Target: FHA domain-containing protein, from Saccharopolyspora. Its sequence: MMIRSPFGTFRPGSQDAAGSREESTVGVPAPRADEAATAPPHSMVQPRTGTAALVVSRGPEQGAVFPLEQNCTVLGRHRDCDIVLGDVTVSRYHTEIRREGDGFVIQDAGSLNGTYLNRQVVDRAALAEGDEIWVGKVRFTFYAGS
Starting design, a 73-residue minibinder: QRFYDFDYSFEELKRIVRNDPDEEFREFVRFIEERFRDFEEEEEPMLQPMYYKLYRLKRNGIDLQEYYRRVLQ

Computed backbone of the complex, before any changes:
Amino acid sequence: MMIRSPFGTFRPGSQDAAGSREESTVGVPAPRADEAATAPPHSMVQPRTGTAALVVSRGPEQGAVFPLEQNCTVLGRHRDCDIVLGDVTVSRYHTEIRREGDGFVIQDAGSLNGTYLNRQVVDRAALAEGDEIWVGKVRFTFYAGS
Amino acid sequence: QRFYDFDYSFEELKRIVRNDPDEEFREFVRFIEERFRDFEEEEEPMLQPMYYKLYRLKRNGIDLQEYYRRVLQ
């Protein structure tokens, strides 16, 4: 009888090792360094005027744009999330972004390692243009829209 | 029972969690730490909420296998 981790089998750092080297496959995300200060591609955000969005600022999907068109947008590893993040440092249901009045609020959904807003752990906070959000090792910039 | 959340520095919290007398809990902590081992030095303070959560799981007697399946798998 072989005894493994009491919490099942895990792959230390190699879960997507091929994927890590292949992180340039889908949408070949450029390294964030030297990224132009240009706004994210607006063509992927097509709601009514001034739609907010999250733009991946670090990770294999750097540059990806997620328009915030729902009243509640859930981020996490689980495939039922509205934004699915395949990084092992992300909890199944990690954080939520909810529309409140004219703006948006981010709220931690009980994640293991917390939700960070501008390098500060938050339980619940209002979002502002240019805010940096960290969800595990995945980083986003919030754009309120133009 | 005392709440120590506000009185512990990050390093103290990490030490308390890593040195818990329960072997199963220590193995769980090591397993979790392995998931986050690639954080750079600038990101290490971001692990404080994680150690705080681990501390809370232990104090509240949470079933670690069930927590893993529900939150982390």

Every structure and outcome below is computed: it reports how a structure prediction model sees the interface, not what a lab has measured.

The first step makes one replacement in the starting design, which serves as the first template: Y to R at position 67, in helix 4 of the binder. The variant is predicted to bind much more weakly, and the template stays as it was. Y67 makes only slight contact with the target's G110 and L112, yet with R67 the model finds no placement it trusts. A likely reason is that a positive charge is a poor substitute for an aromatic ring beside a leucine.

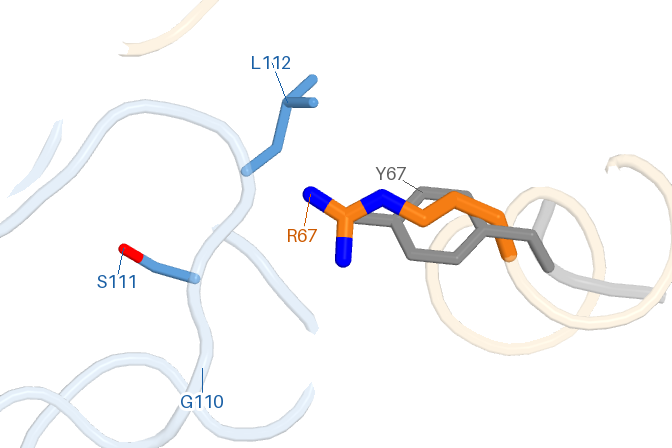
Close-up of Y67R, the variant laid onto the earlier design's pose, with the old side chain in gray, the new one in orange and the target's G110, S111 and L112 in blue. The close-ups each come from a single predicted structure, whose polar contacts are dashed; the description keeps to bonds found in a majority of the models.

Step 2 changes two residues of helix 2: I to E at position 32 and E to D at position 34. Together they are predicted to destabilize the complex severely, so the template is unchanged. I32 rests against the target's L112, while E34 has no lasting contact. The modelled pose is lost with both in place. The charge brought to L112 by E32 is the likelier cause, since D34 keeps the charge of E34, but the pair is never separated.

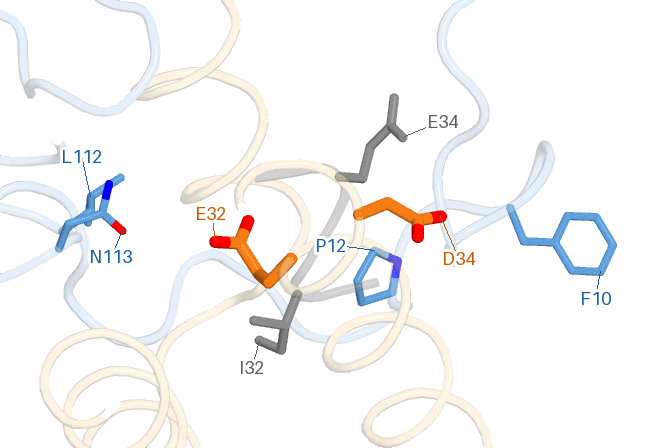
Close-up of I32E and E34D, with the target's F10, P12, L112 and N113 drawn.

In step 3, P becomes Y at position 49, in helix 3. This variant is predicted to bind more tightly and becomes the new template. P49 touches the target's Y116 and V121; Y49 keeps V121, gives up Y116, and reaches L112, N113 and G114. The larger aromatic side chain probably helps by covering more of this loop, even though F36 and M50 both lose their contact with N113.

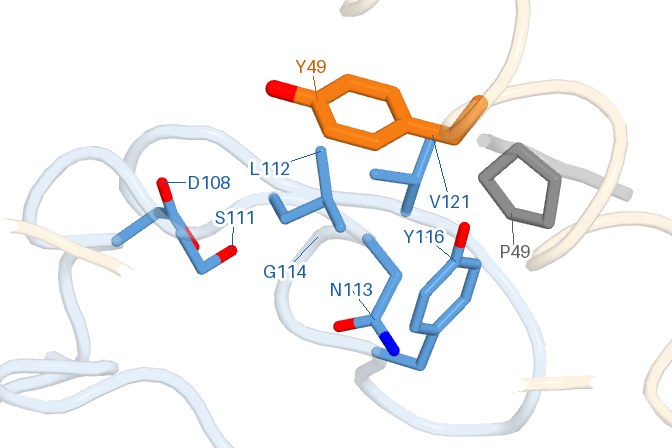
Close-up of P49Y, with the target's L112, N113, G114, Y116 and V121 among the residues drawn.

Step 4 pairs K to W at position 53, in helix 3, with L to D at position 64, in helix 4. The complex is predicted to be far less stable, and the Y49 design remains the template. K53 hydrogen-bonds through its side chain to the backbone of the target's G110 and S111 and lies against L112; L64 sits on F7. The variant has no reliable pose. W53 cannot replace the lysine's charge, and D64 puts a charge where a greasy side chain met a phenylalanine; either could be to blame.

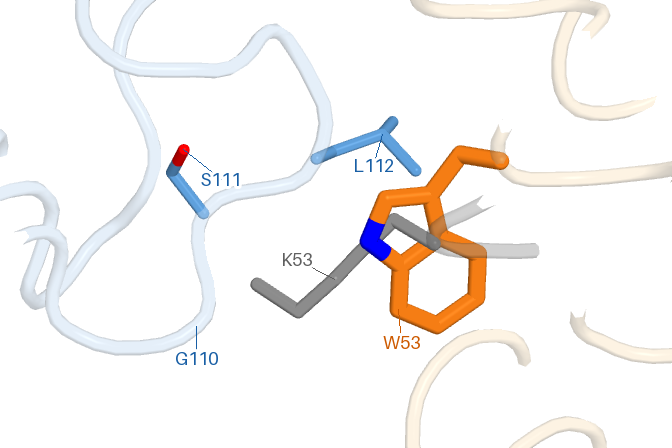
Close-up of K53W, with the target's G110, S111 and L112 drawn.

Step 5 returns to position 64, now L to E, and adds R to Q at position 70, also in helix 4. The pair is predicted to bind much more weakly, and the template is kept. E64 loses the contact with F7, and Q70 only grazes R77 and R92, where the backbone of R70 had hydrogen-bonded to R92. The whole pose shifts, and F28 and R35 lose their contacts with F7 and V88 as well. A charge in place of L64 is a plausible cause, but Q70 came with it.

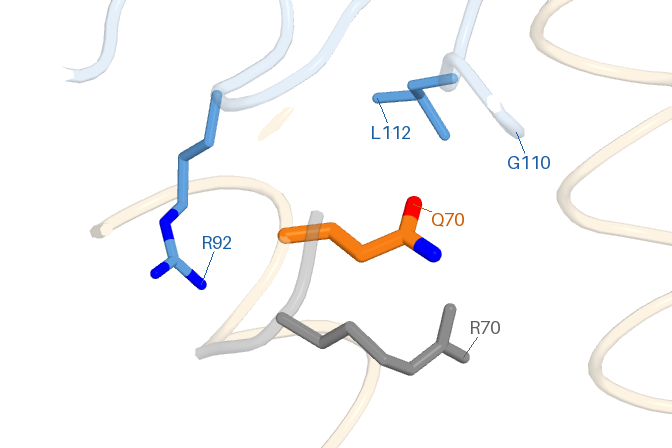
Close-up of R70Q, the old binder laid onto the new pose, with the target's R92, G110 and L112 drawn.

Step 6 is N to Q at position 60, near the end of helix 3. The prediction is essentially unchanged, and the template is not replaced. Neither side chain has a lasting contact with the target, and both are neutral amides, which probably explains the small effect. Q65 gains a contact with F7, without visible benefit.

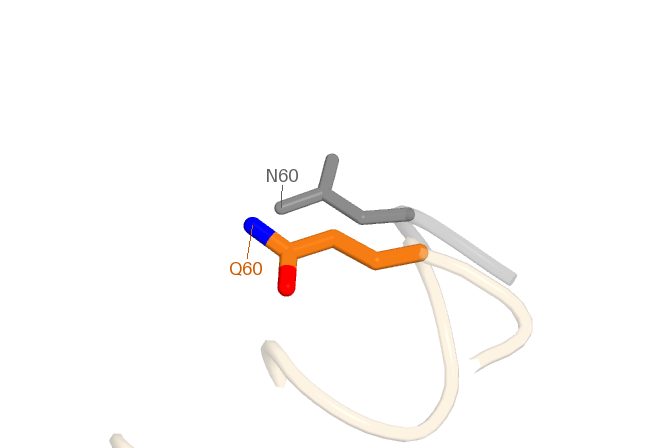
Close-up of N60Q, where no target residue is close enough to be drawn.

Step 7 replaces F with K at position 3, in the loop that opens the binder. Predicted binding hardly moves, and the template stands. F3 lies against the target's V121 and V122, and K3 holds on to neither. The loss of an aromatic contact with two valines would suggest a penalty, so the contacts don't explain this result; the modelled interface seems not to depend on F3.

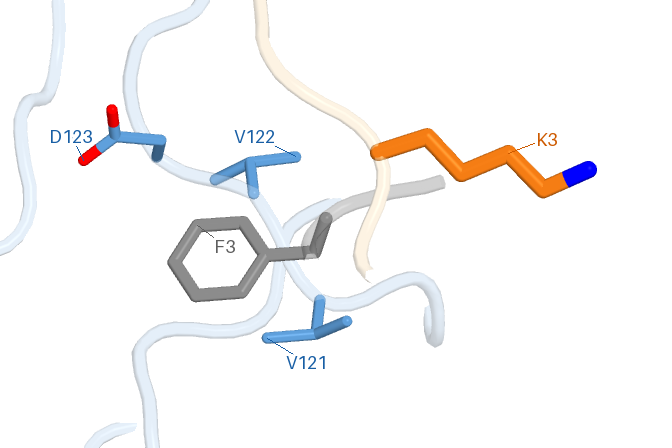
Close-up of F3K, with the target's V121, V122 and D123 drawn.

Step 8 trims F to A at position 39, in the loop between helices 2 and 3. The variant is predicted to bind more weakly, and the template holds. F39 covers the target's T89 and K137, whereas A39 has only a faint contact with K137. The small methyl group probably leaves this area poorly filled. Nearby, D38 loses its backbone hydrogen bond to K137, and F36 and M50 lose L112.

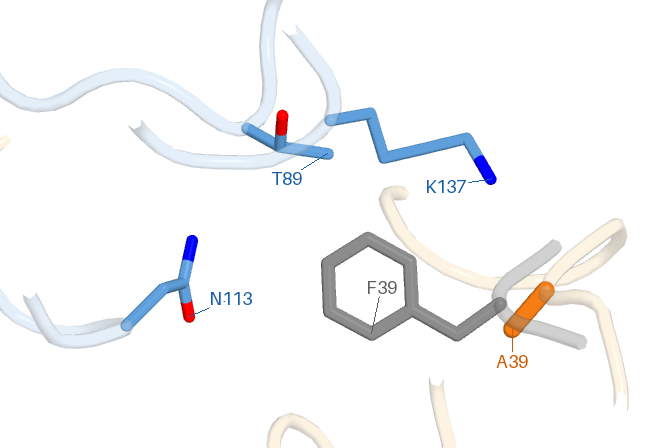
Close-up of F39A, with the target's T89, N113 and K137 drawn.

In step 9, Y becomes Q at position 49 and Q becomes H at position 73, in the C-terminal tail. Together they are predicted to destabilize the complex, so Y49 and Q73 stay in the template. Q49 retains N113 and V121 but loses L112 and G114. The backbone of residue 73 hydrogen-bonds to the target's R77 before and after. That points towards the polar Q49 as the weaker partner for L112, though the two replacements are not tested apart.

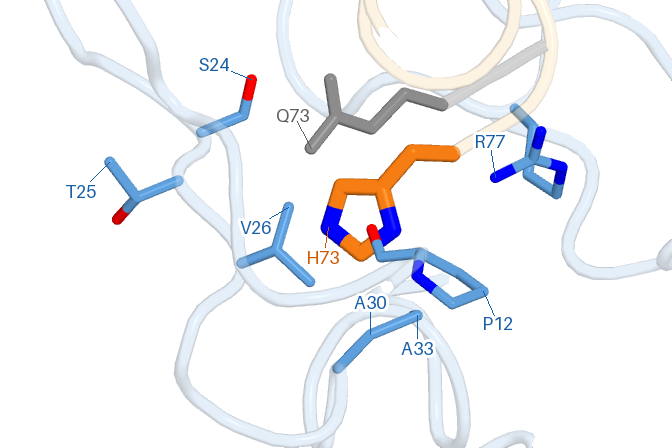
Close-up of Q73H, with the target's R77 among the residues drawn.

Step 10 combines F to Y at position 31, in helix 2, with M to Q at position 46, in helix 3. The pair is predicted to bind more tightly and becomes the new template. Y31 leaves F7 for I3, R4 and S5. Q46 gives up W134, keeps Y116 and G136, and its side chain adds hydrogen bonds to N113 and to the backbone of G136. Added polarity at both positions may suit these mixed surfaces, but the gain can't be divided between them. It comes despite the loss of a salt bridge between E40 and the target's R58.

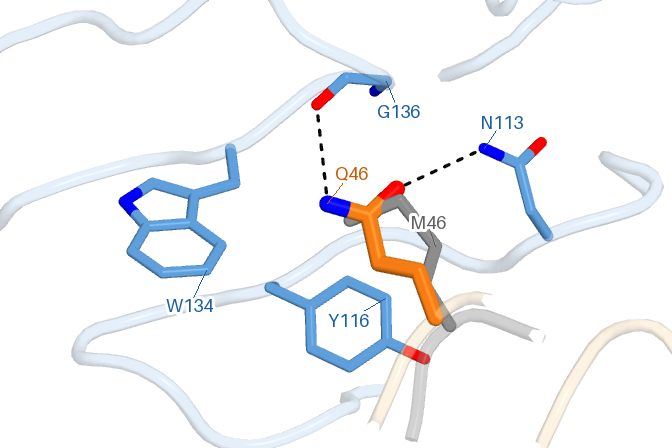
Close-up of M46Q, with the target's N113, Y116, W134 and G136 drawn.

Step 11 tries L to Y at position 64 together with R to N at position 70. The complex is predicted to be much less stable, and the template is retained. L64 sits on F7, while R70 only brushes R92 and Y93; the variant has no pose the model trusts. Y64 is uncharged, so charge alone can't account for the trouble seen with position 64. The bulk of the tyrosine may be at fault here, but N70 is not ruled out.

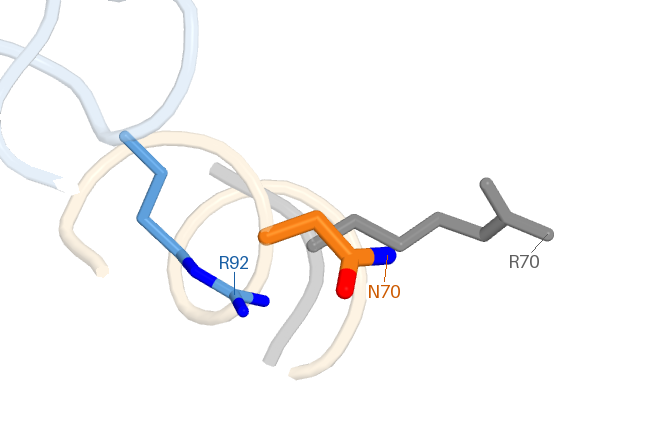
Close-up of R70N, the variant laid onto the earlier design's pose, with the target's R92 drawn.

Step 12 is Q to D at position 73. No clear change in binding is predicted, and the template keeps Q73. The backbone bond to R77 persists and one to R92 joins it, but the new side chain lies near the target's D16, which has the same charge. The gain and the repulsion may roughly cancel.

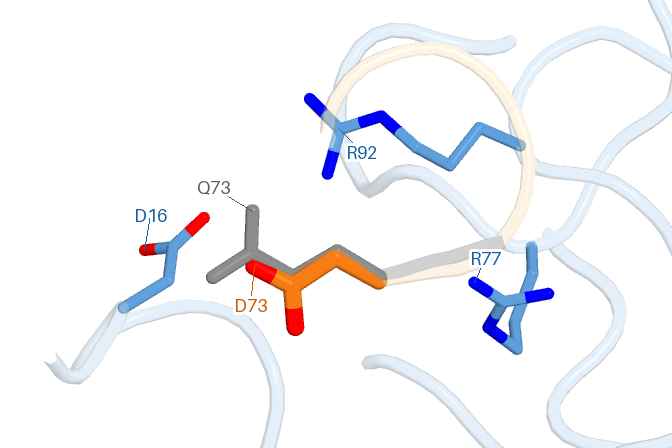
Close-up of Q73D, with the target's D16, R77 and R92 drawn.

Step 13 visits position 49 again, this time Y to V. The replacement is predicted to stabilize the complex, and the V49 design becomes the template. Y49 touches L112, N113, G114 and V121; V49 keeps only N113, while the binder's Y4 picks up V121. Fewer direct contacts accompany a better prediction, so the contact list doesn't explain the gain.

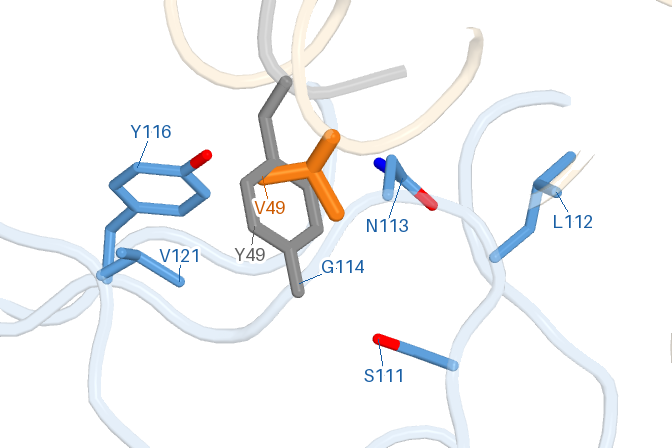
Close-up of Y49V, with the target's L112, N113, G114, Y116 and V121 among the residues drawn.

Step 14 alters helix 3 twice: Q to E at position 46 and K to R at position 53. The variant is predicted to bind far more weakly, and the template is unaltered. Q46 hydrogen-bonds to N113 and to the backbone of G136; K53 does so to the backbone of S111 and rests on L112. No dependable pose survives. E46 swaps a neutral amide for a negative charge, while R53 keeps its charge but is bulkier, and the step doesn't show which matters.

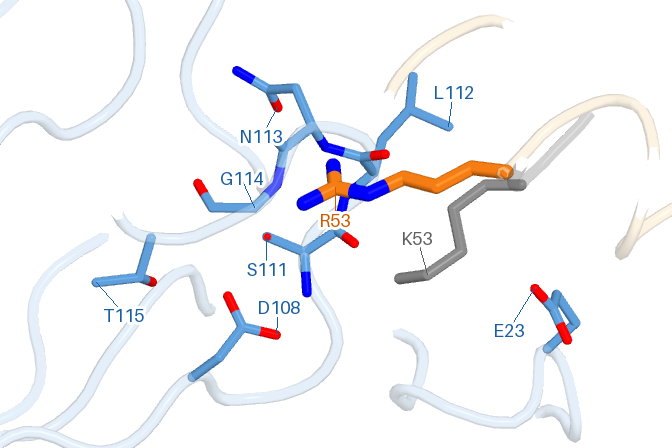
Close-up of K53R, the variant laid onto the earlier design's pose, with the target's S111, L112, N113 and G114 among the residues drawn.

Step 15 replaces Q with I at position 1 and R with H at position 70. The pair is predicted to bind about as well as the template, which is left in place. Q1 had only a passing contact with V121, and I1 has none that lasts. H70 forms a backbone hydrogen bond to R92, where R70 had little contact. Neither side chain appears to carry much of the modelled interface.

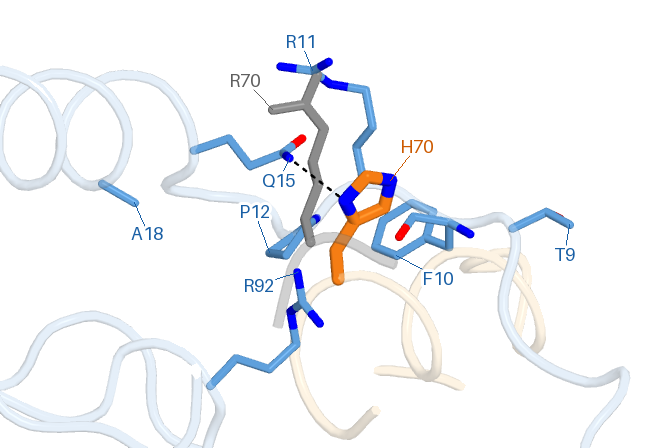
Close-up of R70H, with the target's R92 among the residues drawn.

Step 16 changes V to Q at position 71, near the end of helix 4. The variant is predicted to bind more weakly, and the template is not displaced. The backbone pairing with R92 remains, and Q71 adds hydrogen bonds to the backbone of R92, Y93, A109 and G110. Y31 loses P6, but that seems a small price beside those gains, so the contacts leave the result unexplained.

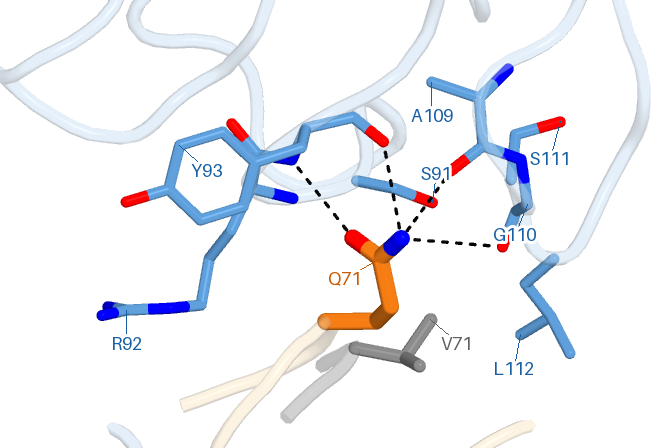
Close-up of V71Q, with the target's R92, Y93, A109 and G110 among the residues drawn.

The best design overall is therefore the one from step 13, which carries Y31, Q46 and V49 and is predicted to bind far more tightly than the starting design: QRFYDFDYSFEELKRIVRNDPDEEFREFVRYIEERFRDFEEEEEPQLQVMYYKLYRLKRNGIDLQEYYRRVLQ

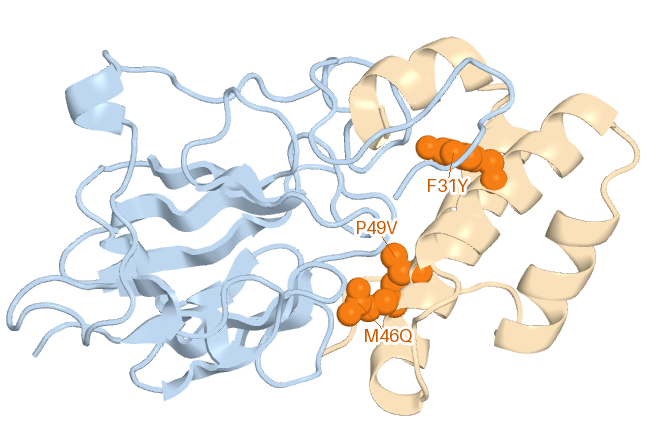
The whole final complex, with the target in pale blue, the binder in pale orange and the side chains that differ from the start as orange spheres.

For this target, the predictions favor an apolar group around L112, supplied by I32, F36, M50, Y67 and L72, with K53 beside it bonding to the backbone of S111. Arginine at position 67 fails on its own, and glutamate at 32 fails in a pair. F7 wants leucine at position 64: D, E and Y all do badly there, though always alongside another replacement. Position 39 needs an aromatic ring over T89 and K137, and alanine is too small. Position 46 favors a neutral, polar glutamine near N113 and G136, and position 31 a tyrosine near I3, R4 and S5, although those two arrived together. At position 49, tyrosine improves on proline and valine on tyrosine, while glutamine does worse in a pair, so contact count is a poor guide there. Valine is best kept at 71. E42 and E43 form salt bridges with the target's R58, R119, K137 and R139; they were never varied, but keeping them is sensible. Positions 3, 60 and 73 tolerate the single replacements tried, and 70 accepts histidine, so they offer more freedom. What to avoid most is a charge set against L112 or F7, and any change at K53, where both W and R coincide with a lost pose, each time with a second replacement present.